Biochemist: The target is the bacterial regulatory protein RecX: MLHWIKKRTTLKSYARQLPLFLKKRYGKHKRYSAEEIKTSIQKAGFDNSFIEYAYAIFMSRTEFGGLKQKNQDIEDYDTLRKKIAKSFFSGNTSFTIHDVLESAFIPKK

The starting nanobody, numbered sequentially along its chain, is: QVQLVESGGALVQPGGSLRLSCAASGFTLGDGTMRWYRQAPGKEREWVAGMEFDDSYTSYEDSVKGRFTISRDDARNTVYLQMNSLKPEDTAVYYCNVLLDRSYWGQGTQVTVSS

Predicted complex (target, then binder):
């Protein structure tokens, strides 16, 4: 599979499916921890190759900053959210967990 | 700096009630998530209930809905879990958790529901 196609497919699963798994496992919250996100990806069987994007969707800026401080190879929060917003939220980089859950309505499945 | 101390765990009979407390110190209220977890012997730790510090919403795991209530007292910097209609399957160590810049955990308090 081309890396570009795999990336888009994975990011779509993070934007459209993962929110429902997080809500079911941990309840509805404004944010989730890196551990909760990682665990949900693993148990749901999602590809984890692009996990920094899931972190950018579901963590606050402050919490992500702490993660990035310990692993400076990841892209910054705003860059990752801009890419997500362009693909899945009509360019709105201010999307919230509420917006994500509303759009996570899996098209008829 | 951030400290969480749970208390209130006890041995109770089925149908009984307990109130757990989580006394917090070393952080500023306003932006964060408070949660209760529990872990029974030989099982994974599981989420029980949560609230946002800004009171935007609370949520509960399905098996405790209607029986457990999360609340807080800002003057005492304390979060509570009121547990009613307790069942043997509620037996576990209960942990409070605060998600701020990272996850902070208390040491846990034992709840045992047994006849």
């Amino acid at each position: 599979m081309l890396h570009w196609i795999k990336k888009r497919t994975t990011l779509k699963s993070y934007a459209r499916q993962l929110p429902l798994f997080l809500k079911k496992r941990y309840g509805k919250h404004k944010r989730y921890s890196a551990e909760e996100i990682k665990t949900s990806i693993q148990k749901a069987g999602f590809d984890n190759s692009f996990i920094e994007y899931a972190y950018a969707i579901f963590m606050s800026r402050t919490e992500f900053g702490g993660l990035k401080q310990k692993n400076q190879d990841i892209e910054d929060y705003d860059t990752l959210r801009k890419k997500i917003a362009k693909s899945f939220f009509s360019g709105n980089t201010s999307f919230t967990i509420h917006d994500v859950l509303e759009s996570a309505f899996i098209p008829k499945k | 700096q951030v400290q969480l101390v749970e208390s209130g765990g006890a041995l109770v009979q089925p149908g009984g009630s307990l109130r757990l407390s989580c006394a917090a110190s070393g952080f500023t209220l306003g932006d964060g998530t408070m949660r209760w977890y529990r872990q029974a012997p030989g099982k994974e730790r599981e989420w029980v209930a949560g609230m946002e510090f800004d009171d935007s919403y609370t949520s509960y795991e399905d098996s405790v809905k209607g029986r457990f209530t999360i609340s807080r007292d800002d003057a005492r910097n304390t979060v509570y879990l009121q547990m009613n209609s307790l069942k043997p399957e509620d037996t576990a160590v209960y942990y409070c958790n605060v998600l701020l810049d990272r996850s902070y955990w208390g040491q846990g308090t034992q709840v045992t529901v047994s006849s």

Structural biologist: All the structures and effects we discuss are computed predictions, not measurements, and real binding may differ.

Biochemist: Would ordering a nanobody with Tyr57 to Ser and Leu100 to Arg give me a better binder?

Structural biologist: No, it is predicted to be equivalent, so the starting design remains the parent, our best so far. In CDR2, Tyr57 lies against target Lys28 and His29 and hydrogen-bonds to the backbone from Lys28 to Lys30, while serine makes no lasting contact. Position 100, in CDR3, only grazes target Glu63 either way. The contacts don't explain why losing the tyrosine costs so little.

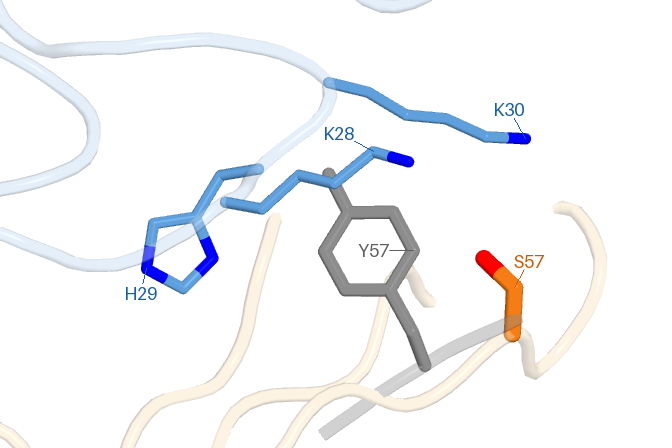
Tyr57 to Ser beside target Lys28, His29 and Lys30, with the old side chain gray, the new one orange and target residues blue. Only one of the repeated predictions is pictured each time, with dashes for its possible hydrogen bonds; the text counts only contacts that most of the models share.

Biochemist: Should Asp54 to Ile be avoided?

Structural biologist: Yes, predicted binding drops. Asp54, in CDR2, forms a salt bridge with target Lys30, and the mutant has no reliable placement on the target. Isoleucine cannot pair with that charge, which is the likely cost.

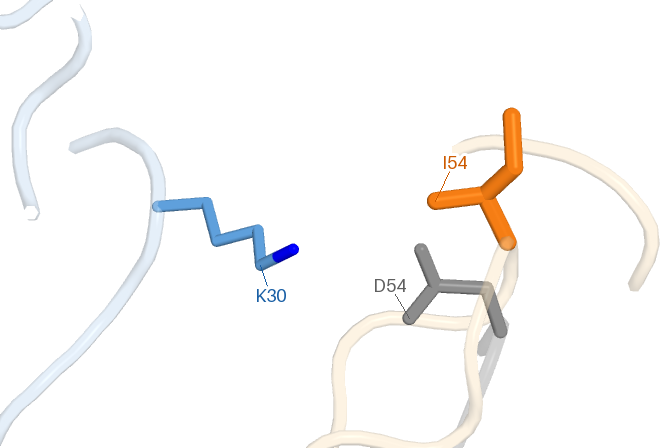
Asp54 to Ile beside target Lys30.

Biochemist: Is the Glu52 to Asp mutant expected to keep, gain or lose binding?

Structural biologist: It is likely to lose binding. Glu52, also in CDR2, rests against target Lys30 and hydrogen-bonds to its backbone. With aspartate, the complex becomes uncertain. The charge is unchanged but the side chain is one carbon shorter, so reach probably matters.

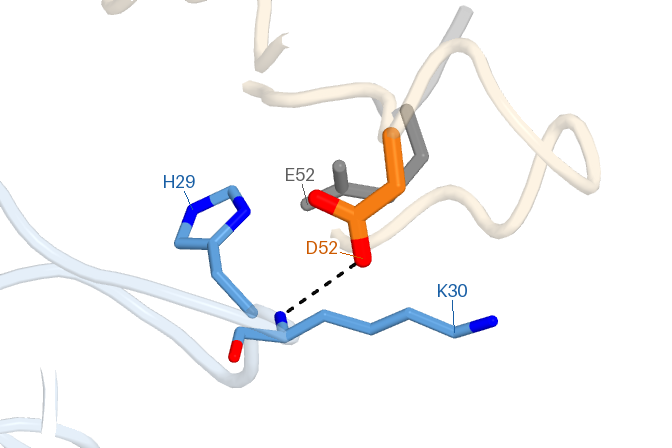
Glu52 to Asp near target His29 and Lys30.

Biochemist: Is the mutant with Ser59 to Asp and Leu100 to Lys a poorer binder than the parent?

Structural biologist: No, it is predicted to be far better, and it becomes the parent. Ser59 in CDR2 hardly meets the target, whereas aspartate fits against target Gly27 and hydrogen-bonds to the Lys28 backbone. An acid plausibly suits this basic loop. Lys100 stays peripheral, and framework Glu44 gains a salt bridge with target Arg25. The two substitutions arrive together, so neither can take sole credit.

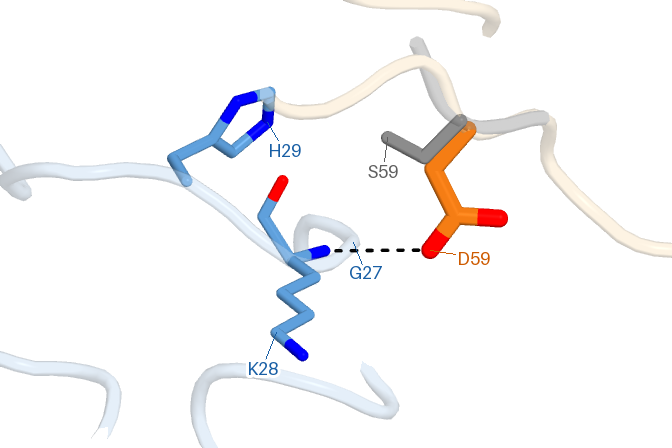
Ser59 to Asp beside target Gly27, Lys28 and His29.

Biochemist: Is combining Ser56 to Asn with Asp59 to Ser harmful or helpful?

Structural biologist: Very harmful, by the prediction. Ser56 in CDR2 only brushes target Lys30, while the reversion at 59 removes the side chain that holds Gly27 and Lys28. No dependable binding arrangement emerges, and I can't divide the blame.

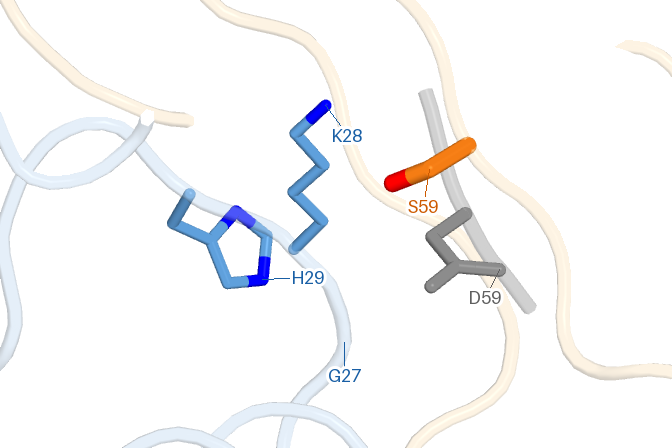
Asp59 to Ser near target Gly27, Lys28 and His29.

Biochemist: Would Leu99 to Ile give me a better binder than I have now?

Structural biologist: No, an equivalent one is expected, and the parent stays. Leu99 in CDR3 lies across target Arg31, Tyr32 and Ser33; isoleucine, branching nearer the backbone, meets Ser33 and Glu63. The binder's Arg35 and Glu52 gain bonds to target Arg31, while its Thr33 and Glu52 let go of His29. The exchanges seem to cancel.

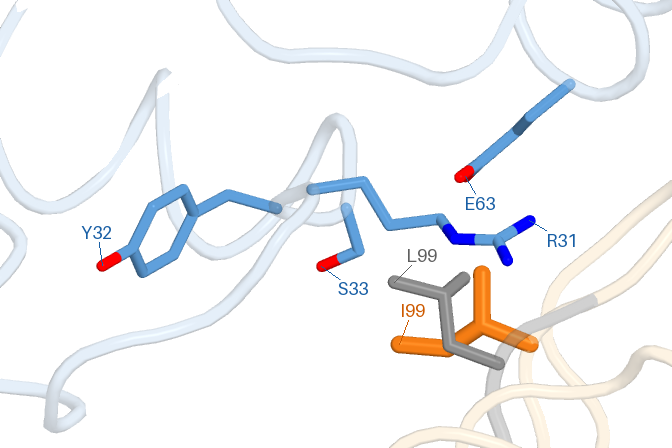
Leu99 to Ile among target Arg31, Tyr32, Ser33 and Glu63.

Biochemist: Should I avoid pairing Thr33 to Ser with Leu99 to Ile?

Structural biologist: No, the pair boosts predicted binding, and both carry forward. In CDR1, Thr33 leans on target His29, whereas serine just skims Arg31. Ile99 sits against target Ser33, and the binder's Arg35 and Glu52 again bond to Arg31. Since Ile99 alone is neutral, the serine appears to tip the balance in its company, though the contacts don't show how.

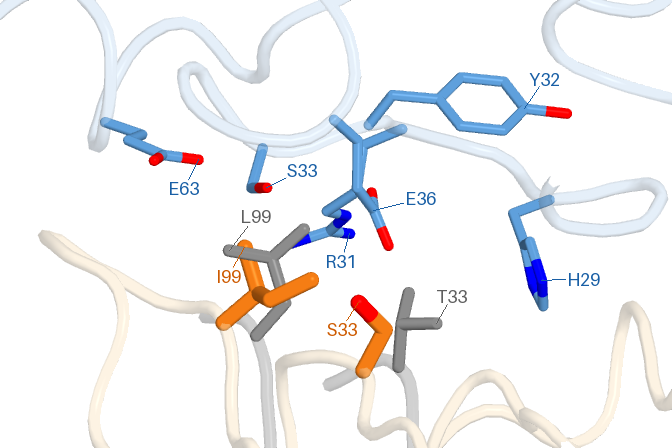
Thr33 to Ser and Leu99 to Ile near target His29, Arg31, Ser33 and Glu63.

Biochemist: With Asp59 to Ser and Lys100 to Leu, should binding hold, rise or fall?

Structural biologist: It is predicted to hold, so the parent is unchanged. Ser59 trades the contacts with target Gly27 and Lys28 for a hydrogen bond to His29, and Leu100 makes a backbone-to-backbone hydrogen bond with target Glu63. These may compensate. Undoing a previously valuable pair costs little here, so its worth seems to depend on the surrounding residues.

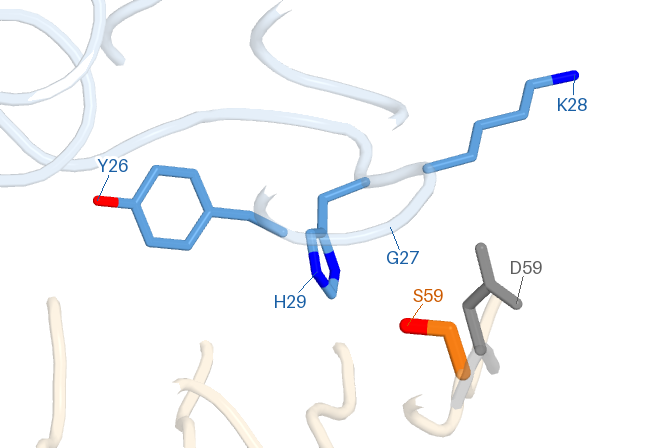
Asp59 to Ser beside the target stretch from Tyr26 to His29.

Biochemist: Does Arg102 to Ala make a poorer binder than the parent?

Structural biologist: No, the prediction is about level, and we keep arginine. Either residue at this CDR3 position scarcely reaches target Glu63, so there is presumably little to lose.

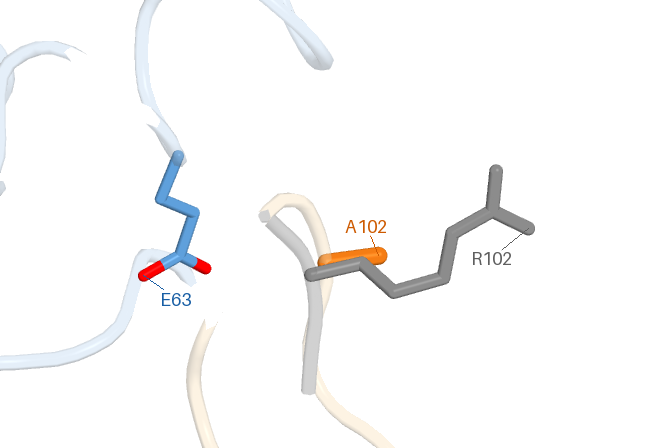
Arg102 to Ala near target Glu63.

Biochemist: Does Ser33 to Arg with Ile99 to Tyr harm or help?

Structural biologist: It apparently does great harm to predicted binding. Arg33 gains a salt bridge with target Glu63 and a hydrogen bond to the Arg31 backbone, but brings its positive charge close to Arg31's. Tyr99 touches target Ser33, as isoleucine does. Meanwhile the binder's Arg35 shifts away from Arg31, and framework Tyr37 loses target Tyr26 and Glu36. Repulsion or crowding could be responsible.

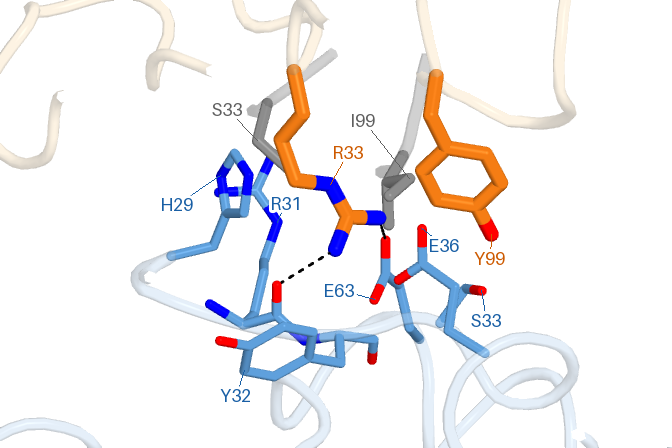
Ser33 to Arg and Ile99 to Tyr near target Arg31, Ser33, Glu36 and Glu63.

Biochemist: Would ordering Ser33 to Tyr get me a better binder?

Structural biologist: Yes, a better one in the prediction, and it is the new parent. Where serine hardly makes contact, tyrosine lies against target Arg31 and hydrogen-bonds to Glu63 and to the backbone of target Tyr32 and Ser33. A neutral ring with a polar tip probably suits a spot between opposite charges, outweighing a few contacts lost elsewhere.

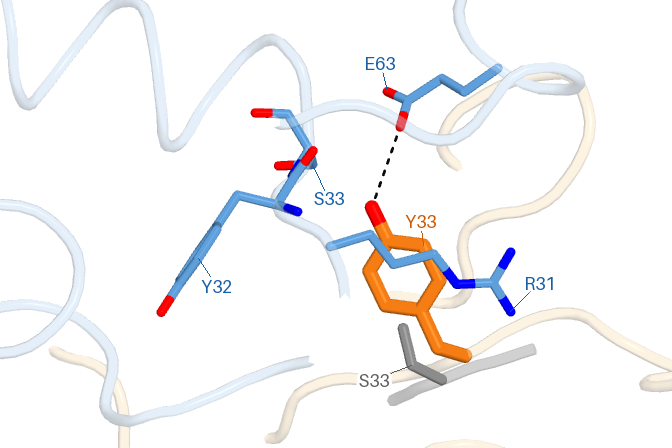
Ser33 to Tyr among target Arg31, Tyr32, Ser33 and Glu63.

Biochemist: Should Arg35 to Asn with Glu52 to Trp be avoided?

Structural biologist: Yes, predicted binding falls sharply. Arg35 in CDR1 rests on target His29, hydrogen-bonds to the Arg31 backbone and forms a salt bridge with Glu36. Glu52 forms another with Arg31. The mutant finds no convincing fit, plausibly because both charge pairs are gone.

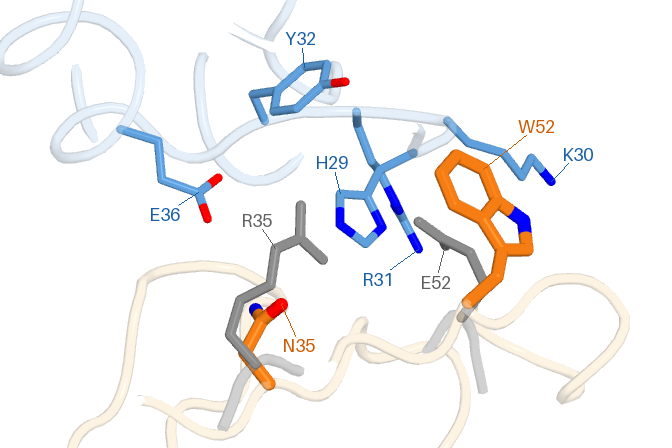
Arg35 to Asn and Glu52 to Trp, overlaid on the parent's pose, near target His29, Lys30, Arg31 and Glu36.

Biochemist: Is a mutant with Arg35 to Tyr and Gly50 to Ala expected to keep, gain or lose binding?

Structural biologist: It is likely to lose a great deal, and its placement is unresolved. Tyrosine cannot replace Arg35's salt bridge with target Glu36. Gly50 in CDR2 sits just within reach of target His29, where a methyl group might intrude. Either substitution could contribute.

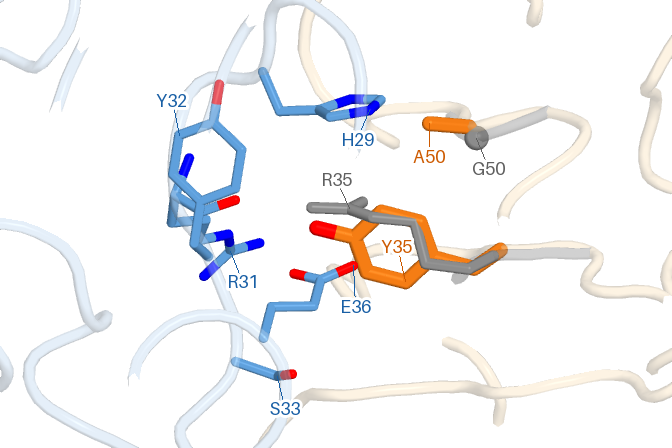
Arg35 to Tyr and Gly50 to Ala, overlaid on the parent's pose, near target His29, Arg31 and Glu36.

Biochemist: Does Tyr33 to Trp with Asp101 to Arg give a poorer binder?

Structural biologist: Yes, a far poorer one is predicted, with no trustworthy complex. Tryptophan lacks the hydroxyl that likely links Tyr33 to target Glu63. Asp101 in CDR3 only skirts target Thr62, Glu63 and Gly66, so its contacts say little about the effect of reversing its charge.

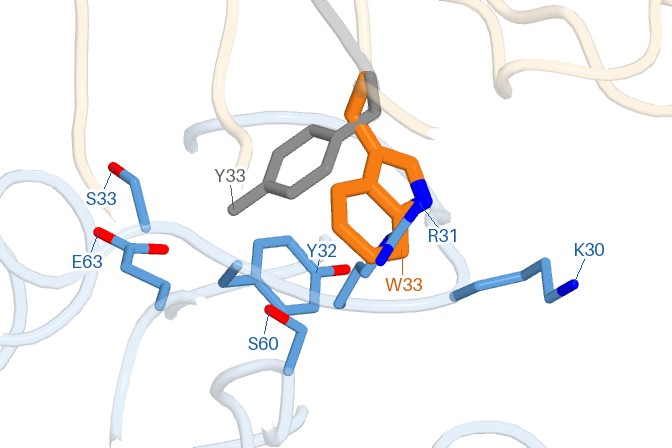
Tyr33 to Trp, overlaid on the parent's pose, near target Arg31, Tyr32, Ser33 and Glu63.

Biochemist: Is Tyr33 to Lys harmful or helpful?

Structural biologist: Severely harmful, according to the prediction. The ring against target Arg31 is gone, and the mutant has no settled position. Lysine could in principle pair with target Glu63, but like arginine it would put positive charge beside Arg31, which this site seems to disfavor.

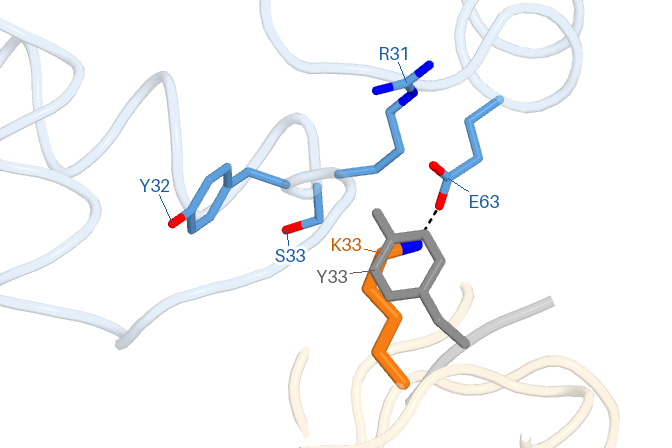
Tyr33 to Lys near target Arg31, Tyr32, Ser33 and Glu63.

Biochemist: Would Asp31 to Glu with Asp59 to Asn give me a better binder?

Structural biologist: Yes, it is predicted to bind better, and it takes over as parent. Glu31 in CDR1 keeps the backbone hydrogen bond to target Arg31, and Asn59 keeps the one to the target Lys28 backbone, which evidently needs no charge. The binder's Gly32 even loses a hydrogen bond to Arg31, so the contacts leave this gain unexplained.

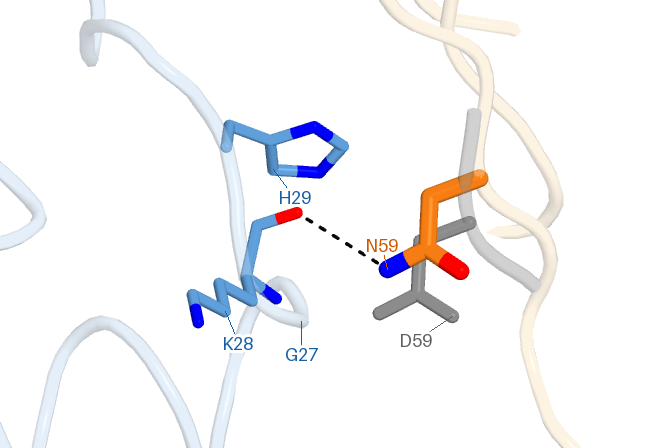
Asp59 to Asn beside target Gly27, Lys28 and His29.

Biochemist: Should I steer clear of Tyr33 to Thr with Glu52 to Asp?

Structural biologist: Yes, expected binding drops steeply, and the docking is uncertain. Threonine is probably too short to span target Arg31 and Glu63 as Tyr33 does. Aspartate, already unfavorable alone, may fall short of Glu52's contacts with target Lys30 and Arg31.

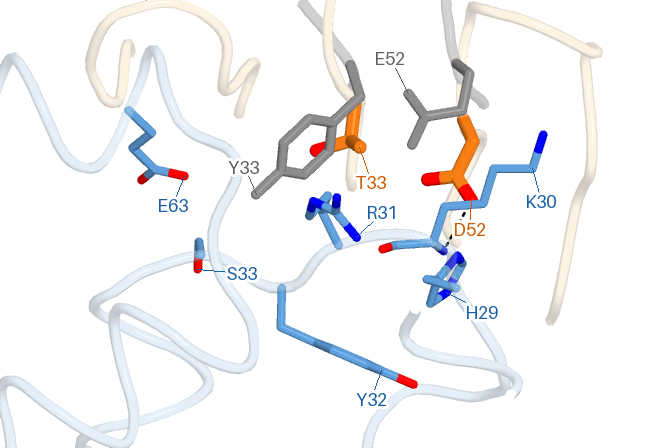
Tyr33 to Thr and Glu52 to Asp near target Lys30, Arg31, Ser33 and Glu63.

Biochemist: With Tyr33 to Trp and Ser56 to Leu, is binding expected to stay, improve or decline?

Structural biologist: It is likely to decline, so the parent stands. Tryptophan covers target Arg31, Tyr32 and Ser33 but loses tyrosine's hydrogen bonds to Glu63 and the Ser33 backbone. Leu56 gives up serine's hydrogen bond to target Lys30, though the binder's Asp54 regains its salt bridge there. Extra nonpolar surface seems a poor exchange for those bonds.

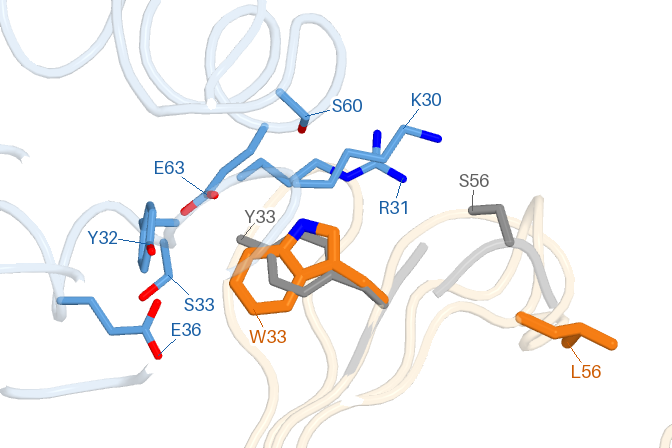
Tyr33 to Trp and Ser56 to Leu near target Lys30, Arg31, Ser33 and Glu63.

Biochemist: Which design is best overall?

Structural biologist: The one carrying Asp31 to Glu, Thr33 to Tyr, Ser59 to Asn, Leu99 to Ile and Leu100 to Lys. It is predicted to bind far better than the start, with a confidently modelled interface. Its sequence is: QVQLVESGGALVQPGGSLRLSCAASGFTLGEGYMRWYRQAPGKEREWVAGMEFDDSYTNYEDSVKGRFTISRDDARNTVYLQMNSLKPEDTAVYYCNVIKDRSYWGQGTQVTVSS

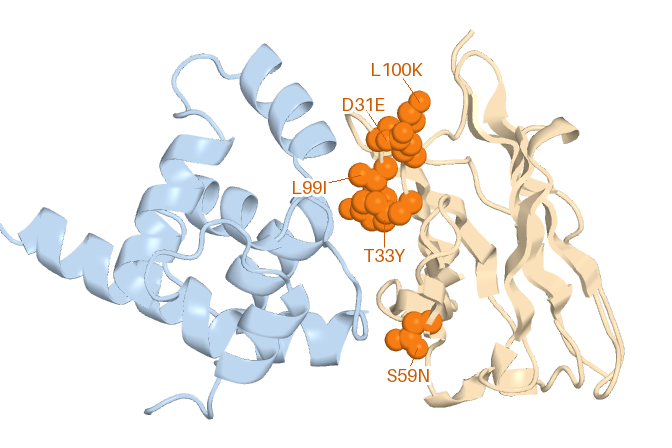
The whole final complex, with the target pale blue, the binder pale orange and side chains that differ from the start as orange spheres.

Biochemist: What does this target want from a binder?

Structural biologist: The predictions favor a polar grip on its basic loop, from Gly27 to Ser33, and on the neighboring helices. On the binder, that means tyrosine at 33 to span target Arg31 and Glu63, arginine at 35 to pair with Glu36, and glutamate at 52, long enough to reach Lys30 and Arg31. They also favor aspartate at 54 near target Lys30, a small polar residue at 56, a hydrogen-bonding one such as asparagine at 59, and a branched hydrophobic one at 99. Framework Tyr37, Glu44, Trp47 and Trp105 add contacts, though their alternatives are untested, while 100 and 102 look more tolerant.

The predictions argue against positive charge at 33, shortening Glu52 and putting a hydrophobic residue at 54. Replacing Arg35 or swapping Tyr33 for tryptophan also looks unfavorable, although that evidence comes only from double mutants.